Researcher: This site mixes exposed aromatic rings with charged side chains, so a binder has to cover greasy surface without stranding polar groups away from water. The target is an FeS cluster biogenesis domain-containing protein from Lactobacillaceae.

Target sequence: MKLTITSEALKRINKIMTPNDVLVLDVDDGSGGFSKSYLKHLEYQLLIVDRKILPAEFDQTLVSNIGPIYFSKDTEWFLYQNMRIEFKANSSTYRLWSTTGLLGSLPIKRAVPKAVAEIELE

Starting minibinder, 91 residues: SDDEEMVELNEEFIEEYPDEAVEFWRRLKREVYEEGLSIDEGFERIVEFLEERLPEEGRRLIRRFAPDRLREHLAYFVKLLRRALRRAERQ

In silico complex, binder last:
């Protein structure tokens, strides 16, 4: 499972990372809408997390050109063998792609794990 | 389109047979999270489940999709299964 970051996105992500940080690819499973045009109405996000407080369930890694990106088994259902992050200058946003198309916008943000579990989907 | 038809078949299945879908998801969750089944093996279980229960056009679509496209549809079905369980547990 591999993730490639385009050069402009890579520069921008590297500027906000510190040596103490790791990257987590996460999916916030929205209970979204009635739109049938959204084959992939999943809320992907790239989290910047202090390595000392990374929760234990994020024990799997993607191979990427920025180093390992962590994910959980809960997220693995929604990940693909080849993914790509790009930066869109027009809107100053990131996008996540699979080989078959756009997965969605990809907010990148610093996060601190909560005592309450993230969305635990059954 | 093939994508639209597959989405419709999966959504219609969940809507029509929610109890069977929920029971399948509970079993699959135990296998994957408690008993060591891999996610790839979990997707194989979902394919078997759908092939046994969807009409012939659904089975043909499953065989026609490229692997990554099929995985997208199976991931969407996982989302539908999770939603079905949440609804059932609110009762």
């Amino acid at each position: 499972m591999k993730l490639t970051i385009t050069s402009e996105a890579l520069k921008r992500i590297n500027k906000i990372m510190t040596p103490n940080d790791v990257l987590v690819l996460d999916v916030d499973d929205g209970s979204g809408g009635f739109s049938k045009s959204y084959l992939k109405h999943l809320e992907y996000q790239l989290l910047i997390v202090d390595r000392k407080i990374l929760p234990a369930e994020f024990d799997q890694t993607l191979v990427s050109n920025i180093g390992p990106i962590y994910f959980s088994k809960d997220t693995e259902w929604f990940l693909y063998q080849n993914m790509r992050i790009e930066f869109k200058a027009n809107s100053s946003t990131y996008r996540l792609w699979s080989t078959t198309g756009l997965l969605g916008s990809l907010p990148i943000k610093r996060a601190v794990p909560k005592a309450v579990a993230e969305i635990e989907l059954e | 389109s093939d994508d639209e038809e597959m989405v419709e078949l999966n959504e219609e299945f969940i809507e029509e047979y929610p109890d069977e879908a929920v029971e399948f998801w509970r079993r699959l969750k135990r296998e994957v999270y408690e008993e060591g089944l891999s996610i790839d093996e979990g997707f194989e279980r979902i394919v078997e489940f759908l092939e046994e229960r969807l009409p012939e056009e659904g089975r043909r679509l499953i065989r026609r999709f490229a692997p990554d496209r099929l995985r997208e549809h199976l991931a969407y079905f996982v989302k539908l299964l999770r939603r079905a369980l949440r609804r059932a547990e609110r009762q």

Modeller: All the structures and binding outcomes here are predictions, with no measured affinities behind them. Binder helices 2 and 3 gather around the target's Trp77, while helix 5 runs past its Phe78, Tyr80 and Thr100.

Researcher: What does p.Tyr76His do? The binder's Tyr76, in helix 5, only grazes target Tyr38.

Modeller: It is predicted to be neutral. The histidine rests against target Tyr38, so a smaller ring seems tolerated. The starting sequence remains the working design.

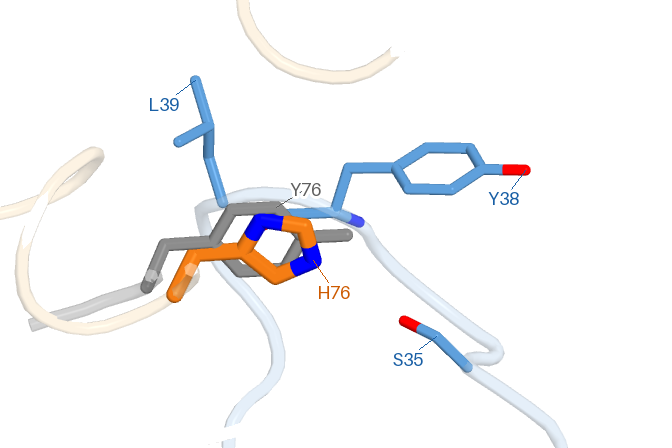
The p.Tyr76His substitution near target Tyr38 and Leu39, with the old side chain gray, the new one orange and target residues blue. Here and below, any dashes link polar atoms that lie close in one sampled model; the text follows the consensus of the predictions, so the two can differ.

Researcher: And p.Glu89Tyr, near the end of helix 5, where the glutamate has no lasting contact with the target?

Modeller: That is predicted to be strongly deleterious, and we drop it. No reliable binding pose emerges, which the contacts do not explain.

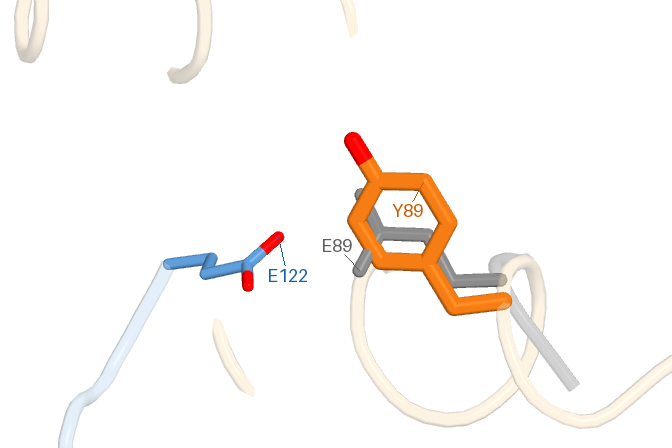
The p.Glu89Tyr substitution, overlaid on the earlier pose, with target Glu122.

Researcher: Take p.Ile39His/p.Gly42Met, in helix 3. Binder Ile39 lies against target Glu76 and Trp77, and Gly42 brushes that tryptophan.

Modeller: The pair is predicted to weaken binding greatly and is set aside. The complex has no dependable arrangement. A polar ring or the added bulk of methionine could disturb the fit around target Trp77.

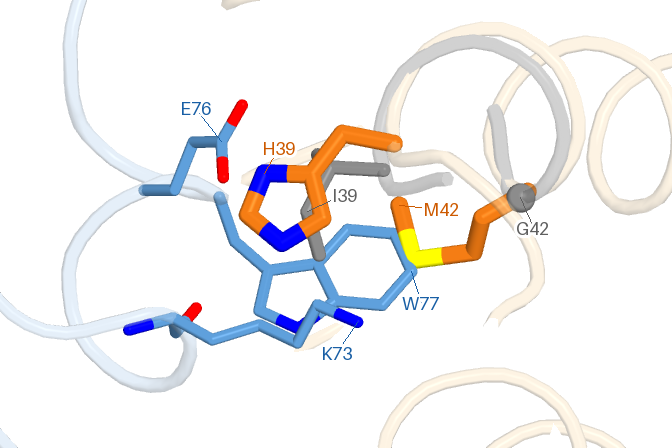
The p.Ile39His/p.Gly42Met candidate, overlaid on the earlier pose, with target Glu76 and Trp77.

Researcher: What about p.Tyr33Ile/p.Glu72Lys? Binder Tyr33, in helix 2, hydrogen-bonds to target Asp74 and Trp77. Binder Glu72, in helix 5, leans on target Tyr80 and hydrogen-bonds to Thr100.

Modeller: The prediction is neutral, so the working design stands. Ile33 touches target Asp74 without the hydrogen bonds, while Lys72 bonds to target Thr100, including its backbone. Either both positions are permissive or the effects cancel.

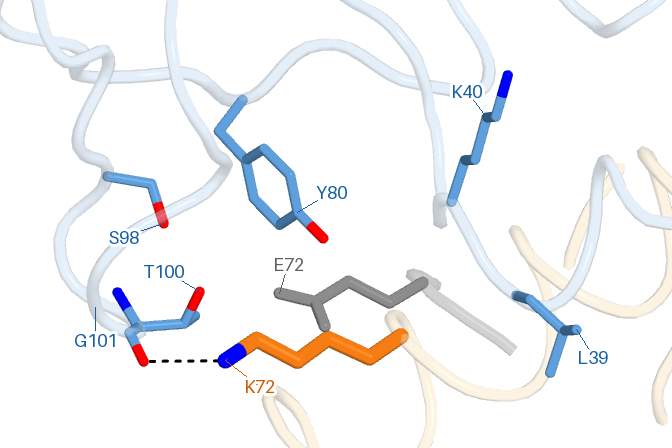
The p.Glu72Lys substitution near target Tyr80 and Thr100.

Researcher: How does p.Tyr76Trp fare, replacing the binder tyrosine that skims target Tyr38?

Modeller: It is predicted to weaken binding severely, and tyrosine stays. The binder finds no convincing placement. Since histidine is tolerated, the larger indole may simply lack room.

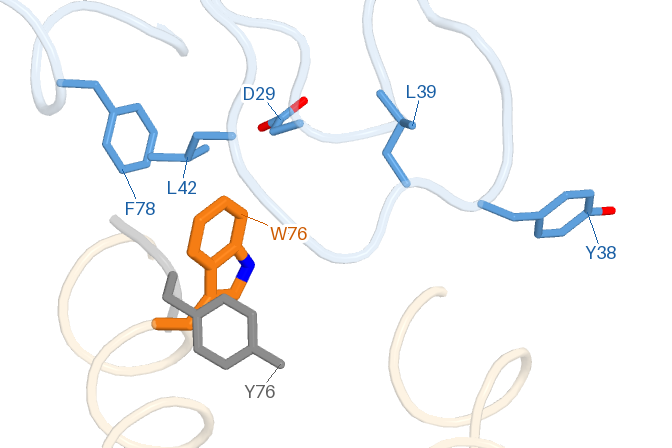
The p.Tyr76Trp substitution near target Tyr38, Leu39 and Leu42.

Researcher: Consider p.Tyr33Lys/p.Glu72Gln. Again the binder's tyrosine bonds to target Asp74 and Trp77, and its glutamate meets target Tyr80 and Thr100.

Modeller: Together they are predicted to be neutral and are not kept. Lys33 forms a salt bridge with target Asp74. Gln72 retains a hydrogen bond to target Thr100 and lies against Tyr38, Leu39 and Tyr80. A gain at one position could be masking a loss at the other.

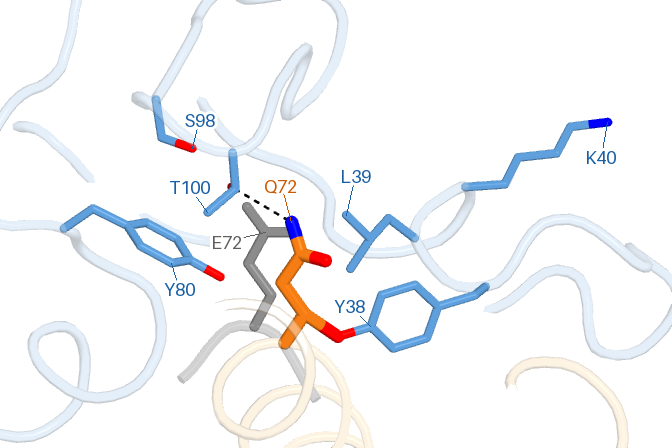
The p.Glu72Gln substitution among target Tyr38, Leu39, Tyr80 and Thr100.

Researcher: And p.Ile39Lys/p.Ala75Pro? Binder Ile39 covers target Glu76 and Trp77, and Ala75, in helix 5, sits against target Phe78.

Modeller: This candidate is predicted to be highly deleterious, so we discard it. It yields no trustworthy pose. Lysine brings charge to a nonpolar contact and proline tends to break helices, so either could be responsible.

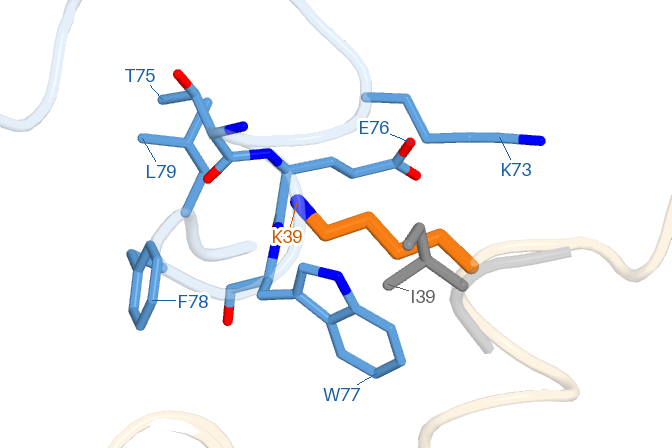
The p.Ile39Lys substitution, overlaid on the earlier pose, with target Glu76 and Trp77.

Researcher: What follows from p.Arg69Glu? This helix 5 arginine makes only glancing contact with target Leu39 and Thr100.

Modeller: It is predicted to strengthen binding, and the candidate becomes the working design. Glu69 just brushes target Thr100, and binder Val78 loses contact with target Phe78, so the contacts do not explain the gain. A better local charge balance is one possibility.

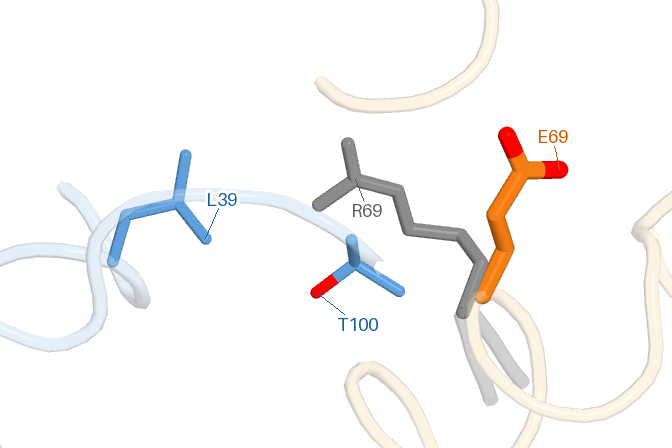
The p.Arg69Glu substitution near target Leu39 and Thr100.

Researcher: On that background, what of p.Ile39Gln? The binder's isoleucine now touches target Lys73, Glu76 and Trp77.

Modeller: Glutamine is predicted to weaken binding sharply, so isoleucine stays. Gln39 still reaches target Glu76 and Trp77, but hydrogen bonds from binder Val32, Asp68 and Arg71 disappear. This single substitution suggests that the position needs a nonpolar side chain, consistent with the histidine and lysine candidates.

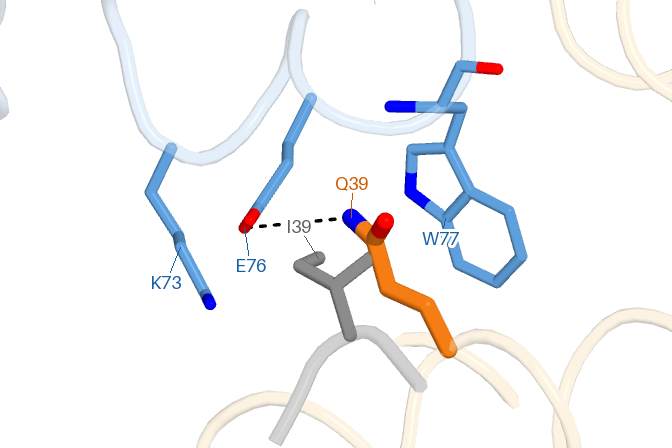
The p.Ile39Gln substitution beside target Lys73, Glu76 and Trp77.

Researcher: And p.His73Ile, where the helix 5 histidine has no regular partner on the target?

Modeller: That is predicted to be neutral and is not carried forward. Ile73 only skims target Leu39, probably burying too little surface to matter.

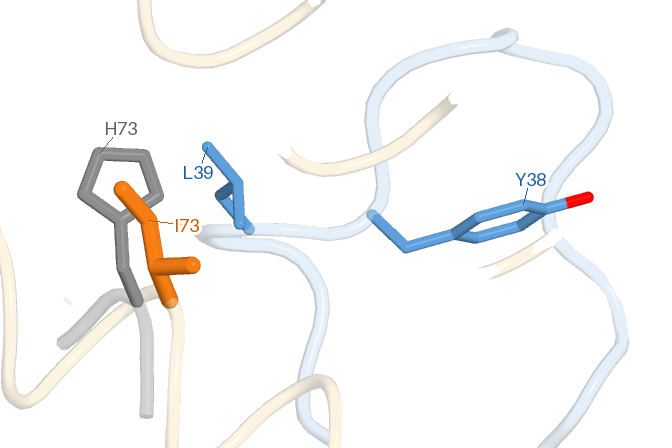
The p.His73Ile substitution near target Tyr38 and Leu39.

Researcher: How about p.Val32Glu, in helix 2? The valine rests on target Trp77, and its backbone hydrogen-bonds to target Lys73.

Modeller: The predicted effect is strongly deleterious, and we keep valine. Glu32 hardly reaches target Trp77, and neighbouring binder Tyr33 loses its bonds to target Asp74 and Trp77. A new salt bridge from binder Lys29 to target Asp74 does not compensate. A carboxylate is probably a poor cover for the indole.

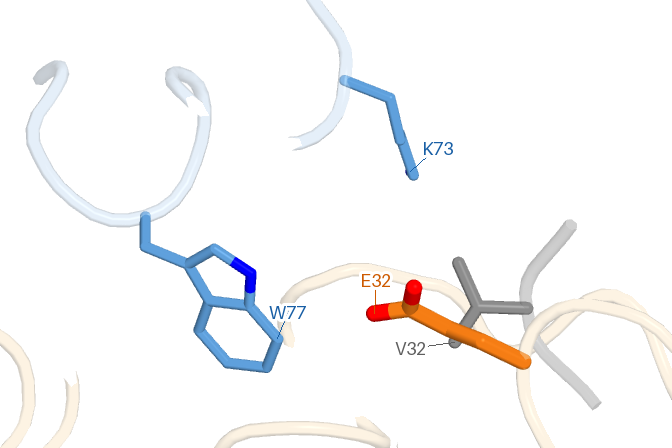
The p.Val32Glu substitution beside target Lys73 and Trp77.

Researcher: Take p.Glu69Asn/p.Arg82Trp, both in helix 5. Binder Glu69 grazes target Thr100, and Arg82 forms a salt bridge with target Asp29.

Modeller: These are predicted to weaken binding drastically, and neither is kept. No credible complex forms. Tryptophan may crowd the interface, but its effect cannot be separated from the loss of Glu69.

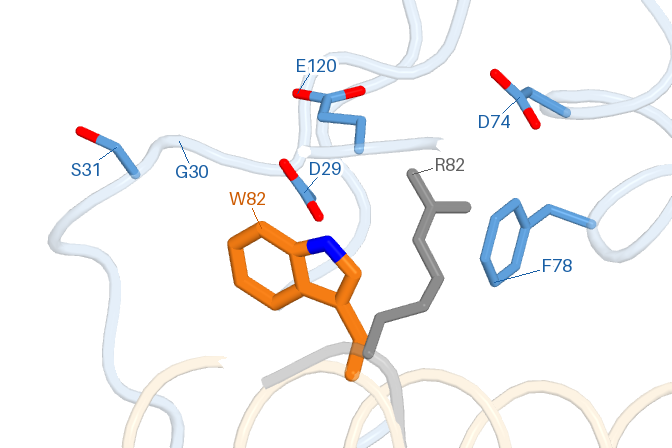
The p.Arg82Trp substitution, overlaid on the earlier pose, with target Asp29, Asp74 and Phe78.

Researcher: What about p.Glu72Asp/p.Arg86Asn? Binder Glu72 contacts target Leu39 and Tyr80 and bonds to Thr100. Further along helix 5, Arg86 pairs with target Asp29.

Modeller: The combination is predicted to be deleterious, leaving the working design unchanged. Asp72 hydrogen-bonds to target Tyr80 but gives up the earlier contacts, and Asn86 scarcely reaches target Asp29. Both side chains are shorter, so lost reach or the lost salt bridge could account for it.

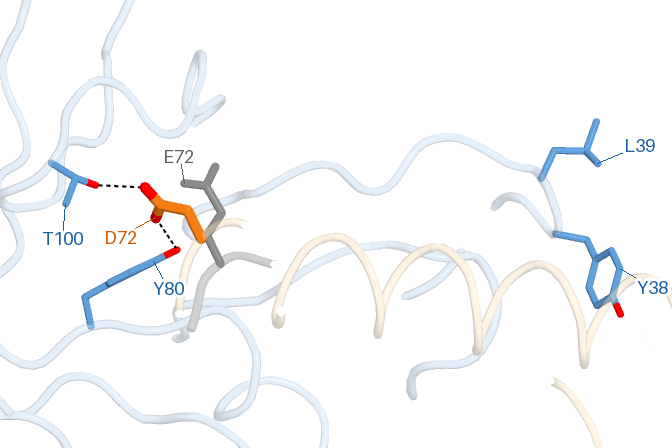
The p.Glu72Asp substitution near target Leu39, Tyr80 and Thr100.

Researcher: And p.Leu28Trp? This helix 2 leucine lightly touches target Trp77.

Modeller: It is predicted to be severely deleterious, so leucine remains. The pose becomes unreliable. Light contact need not mean spare room, and an indole may disrupt the binder's own helix packing.

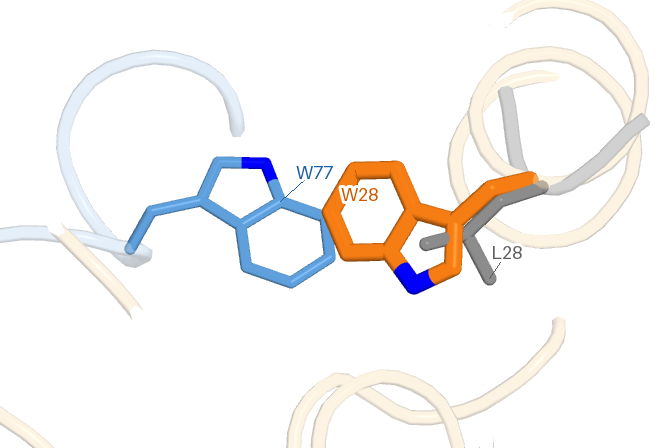
The p.Leu28Trp substitution, overlaid on the earlier pose, with target Trp77.

Researcher: What does p.Phe43Met do, given that this helix 3 ring presses against target Trp77?

Modeller: Methionine is predicted to weaken binding and is not adopted. It still touches the tryptophan, but binder Arg71 loses its hydrogen bonds to the backbone of target Glu76 and Leu79. A rigid ring may seat the interface better than a flexible chain.

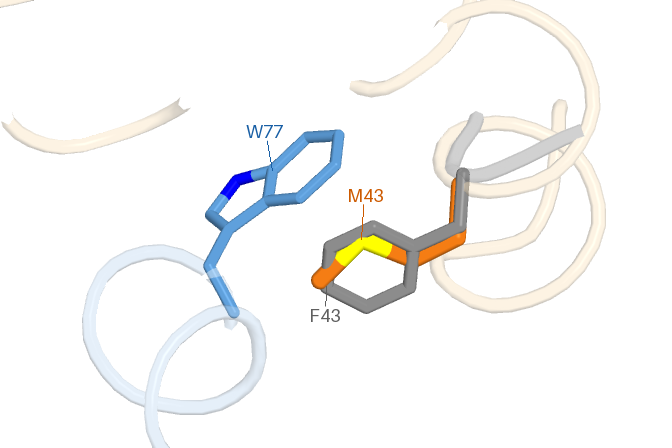
The p.Phe43Met substitution beside target Trp77.

Researcher: And p.Glu72Gln by itself? The binder's glutamate lies against target Leu39 and Tyr80 and bonds to Thr100.

Modeller: It is predicted to be beneficial and joins Glu69 in the working design. Gln72 keeps the contacts with target Leu39 and Tyr80, though not the hydrogen bond. An uncharged amide of the same length is plausibly easier to bury there. The earlier neutral result included Lys33 and lacked Glu69, so it is a different comparison.

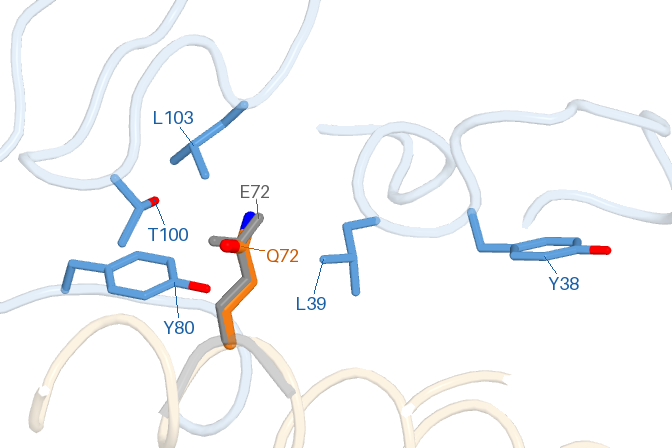
The p.Glu72Gln substitution near target Leu39, Tyr80 and Thr100.

Researcher: What about p.Leu50Met/p.Arg82Gln? Binder Leu50, in helix 3, makes no persistent target contact. Binder Arg82 now touches target Phe78 and engages Asp74 through a salt bridge and a hydrogen bond to its backbone.

Modeller: The pair is predicted to strengthen binding, and both enter the working design. Met50 stays off the interface, while Gln82 preserves the backbone bond and the ring contact without the salt bridge. The pose shifts: binder Tyr33, Tyr76 and Val78 gain contacts with target Trp77, Lys40 and Phe78, respectively, while Val32, Asp68 and Arg71 lose hydrogen bonds. Closer packing may explain the gain, but neither substitution can take the credit alone.

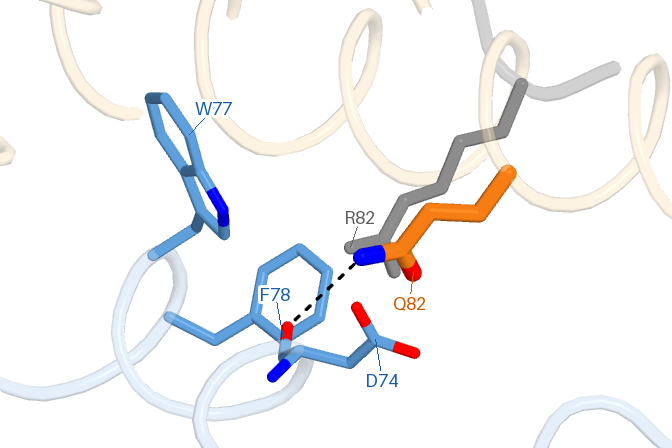
The p.Arg82Gln substitution beside target Asp74, Trp77 and Phe78.

Researcher: Which design comes out best overall?

Modeller: The one carrying p.Leu50Met/p.Arg69Glu/p.Glu72Gln/p.Arg82Gln. It is predicted to bind far better than the start, with a confidently modelled interface.

Final sequence: SDDEEMVELNEEFIEEYPDEAVEFWRRLKREVYEEGLSIDEGFERIVEFMEERLPEEGRRLIRRFAPDELRQHLAYFVKLLQRALRRAERQ

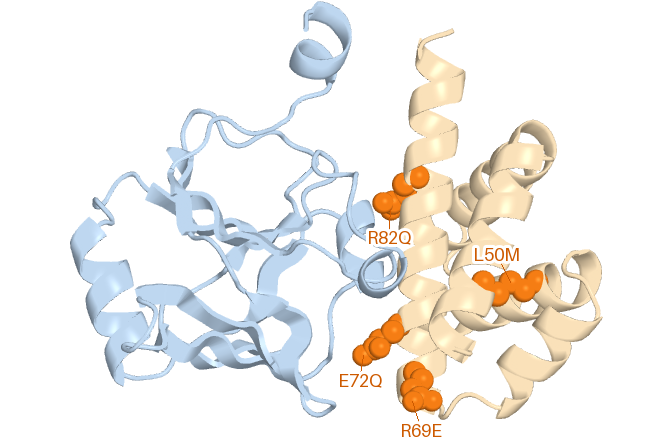
The final complex, with the target pale blue, the binder pale orange and side chains that differ from the start as orange spheres.

Researcher: So what does this target want from a binder?

Modeller: The predictions favor a snug, largely nonpolar cradle for target Trp77, built from binder Trp25, Leu28, Val32, Tyr33, Ile39, Phe43 and Val78. Within it, they prefer compact aliphatic side chains at 32 and 39 and an aromatic ring at 43, while 33 appears more flexible. Binder Ala75, Val78 and Lys79 cover target Phe78.

Around that core, they favor glutamate at binder position 69 and glutamine at 72, which finally hydrogen-bonds to target Lys40. Glutamine also suits 82, at least alongside Met50. Binder Arg71 bonds to the backbone of target Leu79 and Arg86 pairs with target Asp29, though neither is tested alone.

The predictions argue against polar replacements at binder positions 32 and 39, tryptophan at 28 or 76, and tyrosine at 89. Tryptophan at 82 and proline at 75 are suspect too, but appear only alongside other substitutions.